# Side-chain changes in a nanobody designed against a Brevibacillus DUF1934 protein

The target was a DUF1934 domain-containing protein from Brevibacillus, possibly represented here by a single domain. Its binding site lay across β-strands and adjoining loops, where aromatic and aliphatic side chains mixed with charged ones.

Target sequence: MQNVTIQLVITHTADRQTERTELRYPGRAANRENGWYFSYTEQVEGIGEVGTILKIALSEVTLLRQGKLQMKQVFAKGKSSECHYVSPHGRFRMETYTRMLRIEREEERPAAIRTQYQLWLDGQYLGEYELDVRIDWE

Starting nanobody sequence: QVQLVEYGGGSVQAGGYLRLSCVASGSSFNPNAFGWYRQAPGKERELVASITQDDTTQYADSVKGRFTISRDNAKNTVYLQMNSLKPEDTAVYYCAAEDIALLNKLYWGQGTQVTVSS

Co-folded model of the target and the binder:
């Protein structure tokens, strides 16, 4: 396994206002038959540790969180995916529709991801979002 | 910016009651869930009760049957009715709100002290 730094930025624009979350984690990378796997641990205030895997395949990205927060979010251009999101506060049905997915590679290794998607939670539309991921290879 | 403010804390004798409220302020705030947490000195913050946007509730075993969480969407307010209070309920009580869409952003109030004397 190889050390990396993973930076994630989530952007949501609604009512002419932009909300942005920026996260940065030390992580580990492994190459497998079905793509690159990146693992890191999140520290979520008031909840604790959440283990996270980011899988980057040829034309698909999966964000998997395990522990006190449970989620599997799949991004693939033009496709919908559904998962059960579980937190200490409840269980929710999350739907993701991916409008755009771009994966940038350097020397056959992922370097950056940009995806634009729409979210629903228990059938309620939440809006449009952009996830930007940067992988800093050490 | 979203803010959560707790009201209703104080000191009571064992067997008494208190009602906490948490008022959310800020434009375009629609959390998928609210929670009441508590933290006693030297202990970890623990979830006491939660309520989802469809009014599904959960309670910690230690408070089940004694505490009731509710909300008033018109007032952007969540409540915790605490009955049959015990000294072990003494803690700082925090309101929390969860916004799943921004990688589960959690908003926290500053807390209100509840003290239950024997």

Residues are numbered sequentially along each chain, without an antibody numbering scheme. All structures and outcomes were computed, and no nanobody was made or assayed.

In the starting model, target H89 was surrounded by binder A33, Y37, L47, S50 and E98, with E98 hydrogen-bonding to target Y85, S87 and H89. Binder N32, T52 and I100 together covered a hydrophobic patch that included target F92 and L121. The binder's CDR3 also reached target E19, I10 and I47.

## 1. Positions 32 and 103

The first mutant changed N to R at position 32 and L to I at position 103, and it underperformed the starting design in silico. In CDR1, R32 retained the asparagine's contacts with target F92 and L121. In CDR3, residue 103 left target I10 and L23 for M71, Y85, L119 and L121, while binder N104 lost its hydrogen bond to target R65. This suggested a repositioned loop, although neither change could be blamed alone. The starting design was kept.

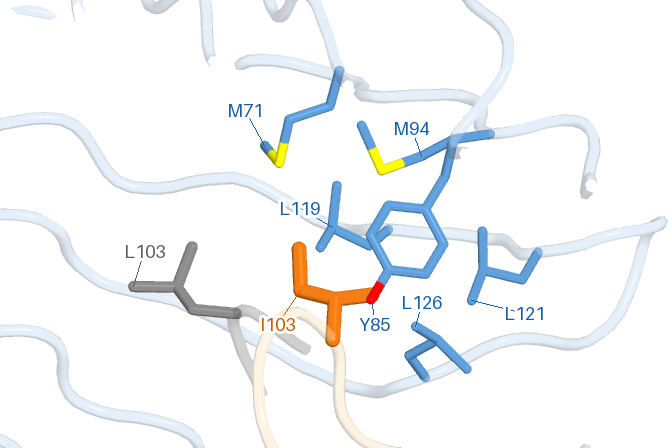
L to I at position 103 near target M71, Y85, L119 and L121, with the old binder laid onto the new pose (old side chain gray, new orange, target residues blue). These views use one predicted model apiece and draw its polar contacts as dashes; the text goes by what most predictions agree on, which may be fewer bonds.

## 2. Positions 102 and 103

With L to R at position 102 and L to I at position 103, predicted affinity rose. R102 lay against target E19, as the leucine had, and I103 kept target I10 but lost L23. Nearby, binder I100 gained target F92, and binder A101 gained contact with target L126 and a backbone hydrogen bond to Y129. A positive side chain plausibly suited the acidic E19 better than a hydrophobic one, but its contribution was not isolated. Both changes were carried forward.

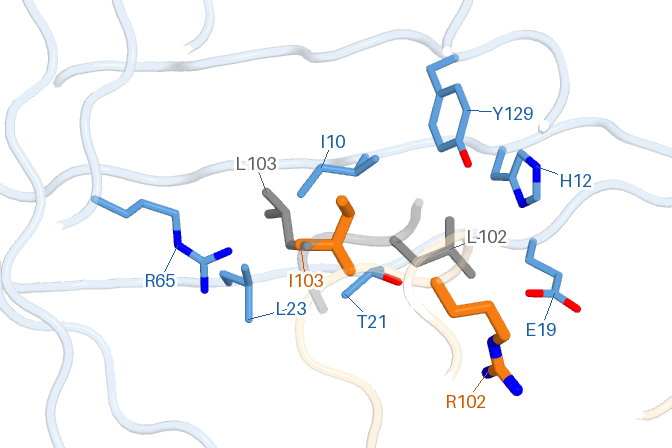
L to R at position 102 and L to I at position 103, with target I10, E19, L23 and Y129.

## 3. Position 33

A to S at position 33 was predicted to be deleterious and was not kept. This CDR1 residue still rested against target H89 and added a hydrogen bond to it, but binder E98 lost its own bond to that histidine. The new hydroxyl may have displaced a more valuable partner.

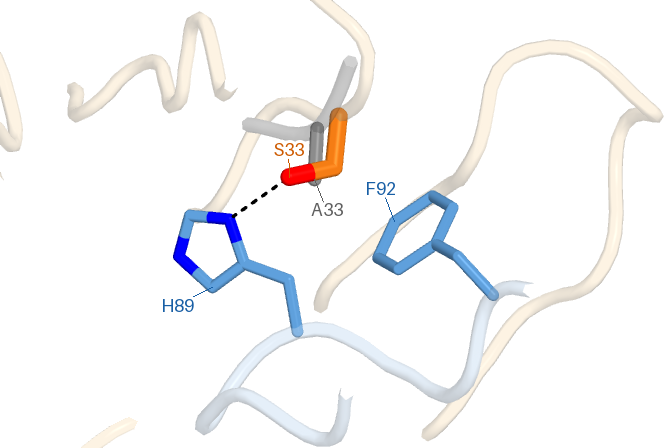
A to S at position 33, beside target H89 and F92.

## 4. Position 58

Changing Q to N at position 58, in CDR2, left predicted affinity about the same. The glutamine had hydrogen-bonded to the backbone of target P88 and H89, whereas the shorter asparagine made no stable contact. Those bonds apparently added little, perhaps because water could replace them. The best design so far retained Q58.

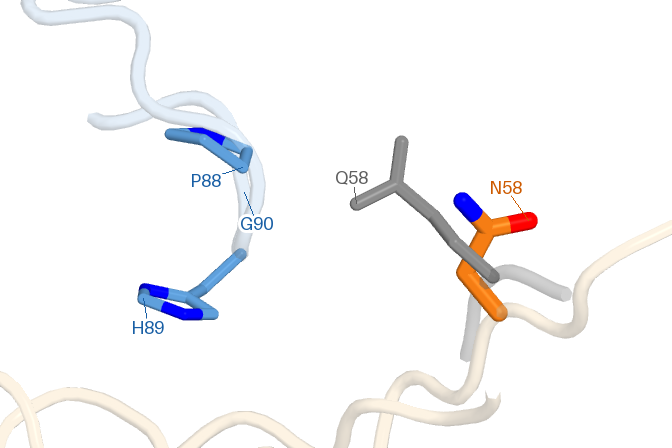
Q to N at position 58, with target P88, H89 and G90.

## 5. Positions 100 and 101

Predicted affinity fell when I to L at position 100 was combined with A to L at position 101. Residue 100 moved from target Y85, F92 and L121 to L69. Residue 101 exchanged target L126 and the backbone bond to Y129 for M71, M94 and L121. This stretch of CDR3 seemed to have shifted across the hydrophobic surface, and binder D54 now approached the like-charged target D122. Both changes were discarded.

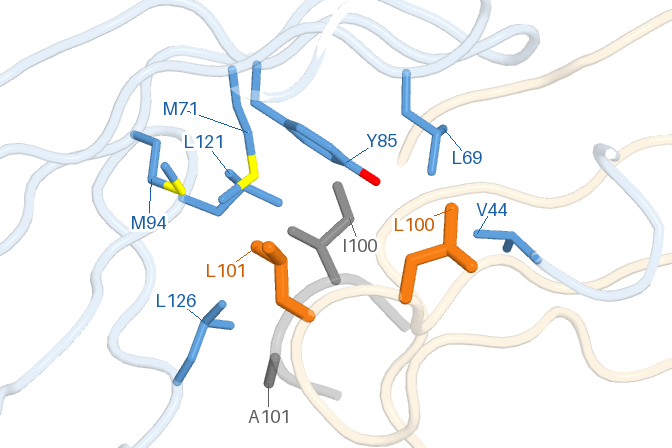
I to L at position 100 and A to L at position 101 near target L69, M71, Y85 and L121, with the old binder laid onto the new pose.

## 6. Position 106

L to F at position 106 was expected to enhance affinity. The leucine, late in CDR3, had touched only target I47, while the phenylalanine also reached V44, L69 and H89. Binder I103 additionally met target R65. The larger ring probably filled a mostly hydrophobic space between the aliphatic residues and the histidine. This mutant became the best design so far, carrying R102, I103 and F106.

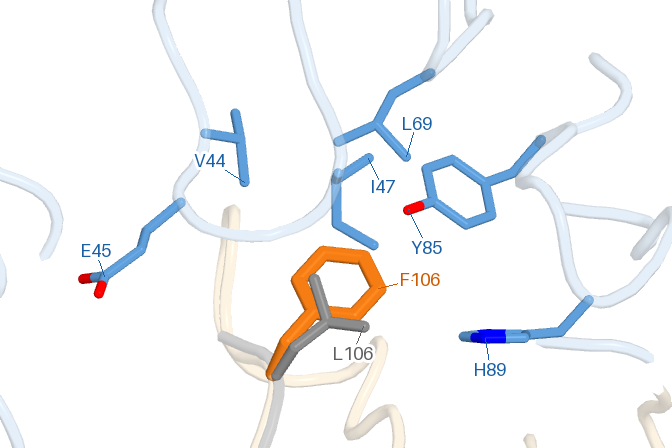
L to F at position 106, among target V44, I47, L69 and H89.

## 7. Positions 50 and 103

A mutant with S to N at position 50 and I to Q at position 103 underperformed in silico and was set aside. In CDR2, N50 stayed against target H89 and added a hydrogen bond to its backbone. Q103 kept target I10 and bonded to T21, but left R65. Binder N32 and T52 both lost target F92, and binder N104 lost a bond to target E42. The new polar contacts apparently did not compensate.

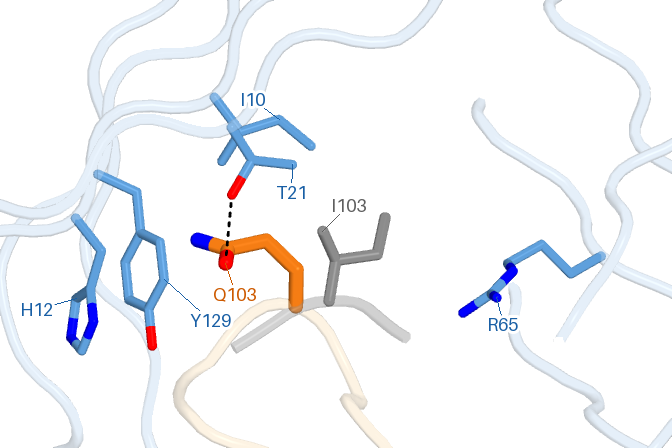
I to Q at position 103, with target I10, T21 and R65.

## 8. Position 98

After a change of E to T at position 98, predicted affinity fell sharply. The CDR3 glutamate had hydrogen-bonded to target Y85, S87 and H89, but threonine bonded only to H89. Binder Q58 also lost its bonds to the target backbone. A short, neutral side chain probably could not replace the reach and charge of the carboxylate, and E98 was retained.

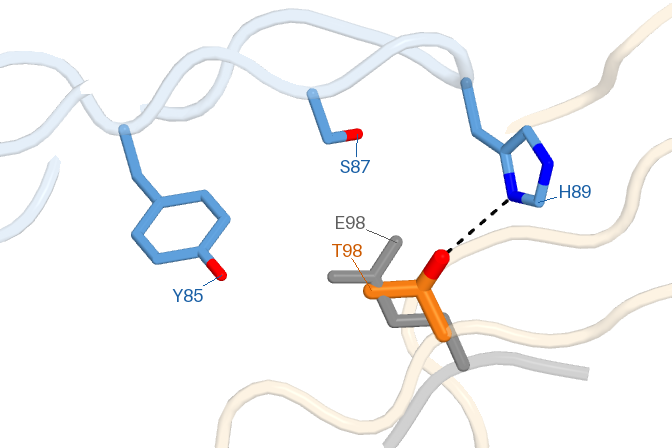
E to T at position 98, facing target Y85, S87 and H89.

## 9. Positions 52 and 106

Together, T to K at position 52 and F to M at position 106 were expected to reduce affinity. In CDR2, K52 preserved contact with target F92 and added a salt bridge to D122 and a hydrogen bond to the R91 backbone. M106 kept target I47 and H89 but lost V44 and L69. Losing the ring may have outweighed the lysine's gains, though the effects were not separated. Neither change was adopted.

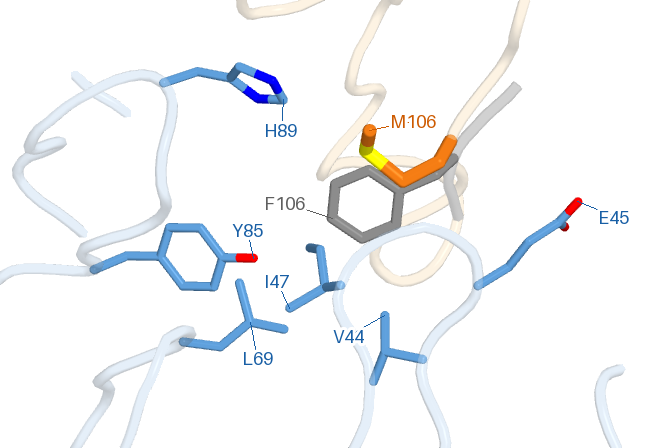
F to M at position 106, among target V44, I47, L69 and H89.

## 10. Positions 98 and 102

E to Q at position 98 with R to N at position 102 was predicted to be strongly deleterious. Q98 still bonded to target Y85, S87 and H89. N102 bonded to target T21 in place of the salt bridge that R102 made with target E19 in the best design so far. Binder N104 also lost its contacts with target E42, V44 and R65. Charge probably mattered at one or both positions, since neutral hydrogen bonds are generally weaker than charged ones. Both charged residues were kept.

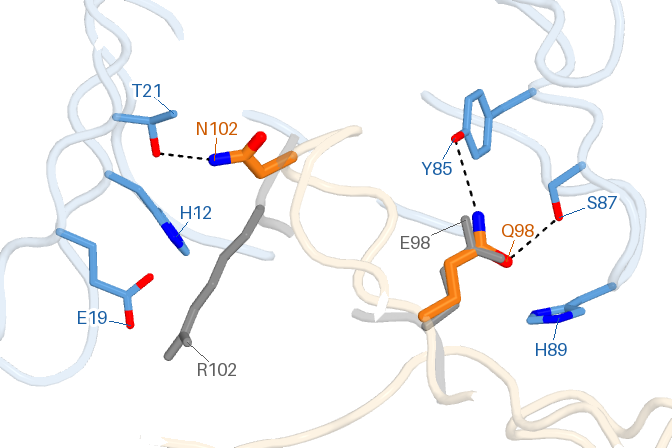
E to Q at position 98 and R to N at position 102, with target E19, T21, Y85, S87 and H89.

## 11. Positions 50 and 102

Pairing S to T at position 50 with R to S at position 102 lowered predicted affinity. T50 contacted target H89 as serine had, but S102 only grazed target E19 and formed no salt bridge. Binder I100 lost target F92, and binder Q58 lost its hydrogen bonds. The missing charge, the added bulk at position 50 or both could have been responsible, and the pair was dropped.

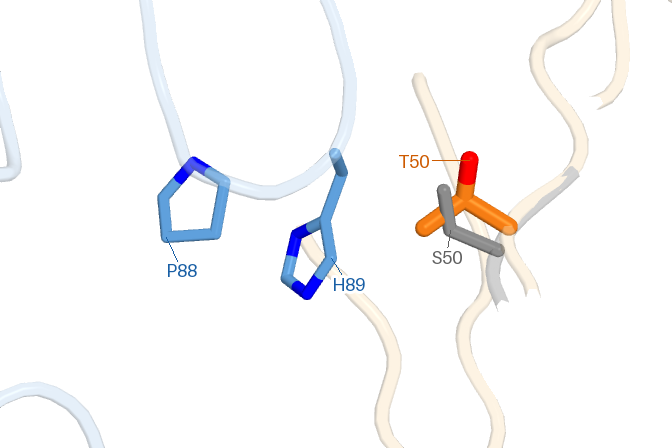
S to T at position 50, beside target P88 and H89.

## 12. Position 32

On its own, N to R at position 32 underperformed the best design so far by a wide margin in silico. The residue moved from target F92 to L121, binder N104 lost its bond to target R65, and framework W108 lost target I47. The long, charged side chain may have fitted poorly beside the hydrophobic patch, consistent with the first mutant. N32 stayed.

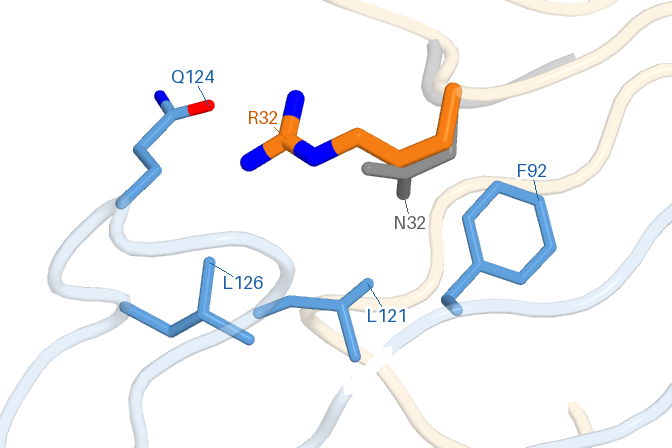
N to R at position 32, with target F92, L121, Q124 and L126.

## 13. Position 33

A to N at position 33 was expected to reduce affinity greatly and was rejected. The asparagine touched target F92 in addition to H89, but binder N32 and I100 both lost F92, and framework L47 lost target P88. Together with the serine result, this suggested a tight space best suited to a small, nonpolar side chain.

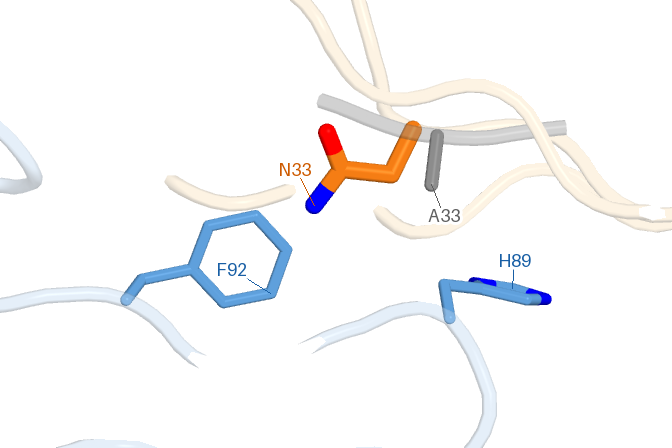
A to N at position 33, beside target H89 and F92.

## 14. Position 32

Predicted affinity fell with N to V at position 32, so asparagine was again retained. Valine kept target F92 and added L121, and these local contacts did not explain the result. The cost may have arisen in CDR3, where I103 lost target R65 and N104 lost its bonds to target E42 and R65.

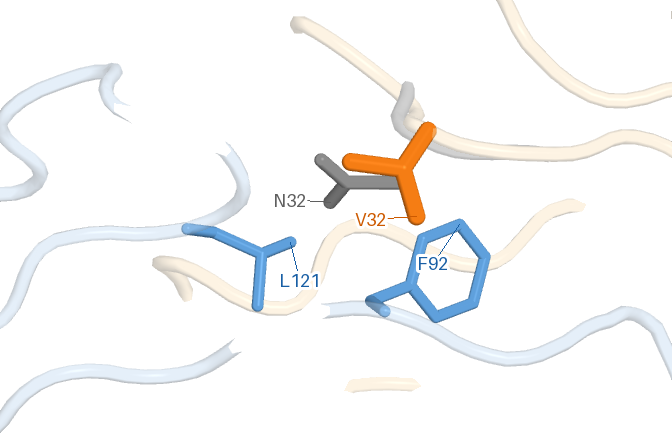
N to V at position 32, with target F92 and L121.

## 15. Position 50

S to I at position 50 was predicted to be deleterious and was not adopted. Isoleucine remained against target H89, but binder L47 lost target P88, and binder Q58 lost its backbone bonds to that loop. New hydrogen bonds to target Q124 and H12 formed elsewhere. Because losing the Q58 bonds had been neutral earlier, crowding of the loop by the branched side chain seemed the likelier cause.

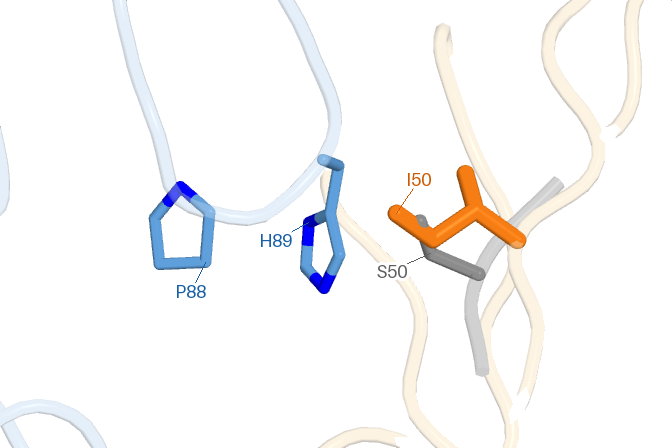
S to I at position 50, beside target P88 and H89.

## The resulting design and the target's preferences

The best design overall was mutant 6, which far outperformed the starting nanobody in silico and had a confidently predicted interface. It carried L to R at position 102, L to I at position 103 and L to F at position 106.

Final nanobody sequence: QVQLVEYGGGSVQAGGYLRLSCVASGSSFNPNAFGWYRQAPGKERELVASITQDDTTQYADSVKGRFTISRDNAKNTVYLQMNSLKPEDTAVYYCAAEDIARINKFYWGQGTQVTVSS

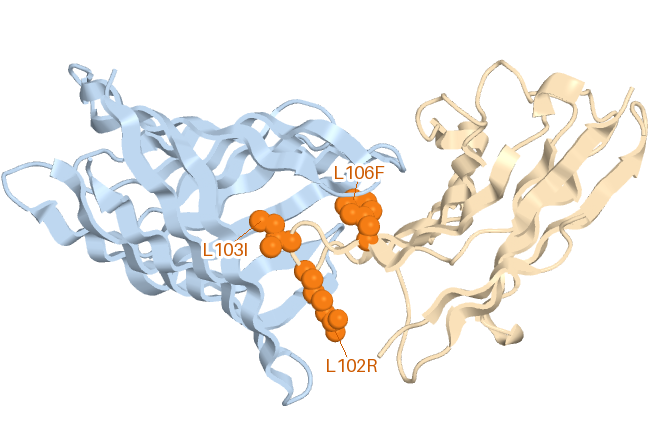
The whole final complex, with the target pale blue, the binder pale orange and the changed side chains R102, I103 and F106 as orange spheres.

The predictions favored a binder that enclosed target H89, with glutamate at position 98 bonding to target Y85, S87 and H89, and small residues, A33 and S50, alongside. They favored an aromatic ring at position 106 against target V44, I47 and L69, and the I100 and A101 pair on the surface running from target F92 to Y129. A positive residue at position 102 near target E19 and isoleucine at position 103 near target I10 were also preferred, although that evidence came only from paired changes.

Position 58 tolerated a shorter side chain. The predictions argued against replacing E98, enlarging residues 33 or 50, and placing arginine or valine at position 32. Added hydrogen bonds or hydrophobic contacts often failed to help when they came at the expense of existing ones, particularly those with target F92 or those made by binder E98 and N104.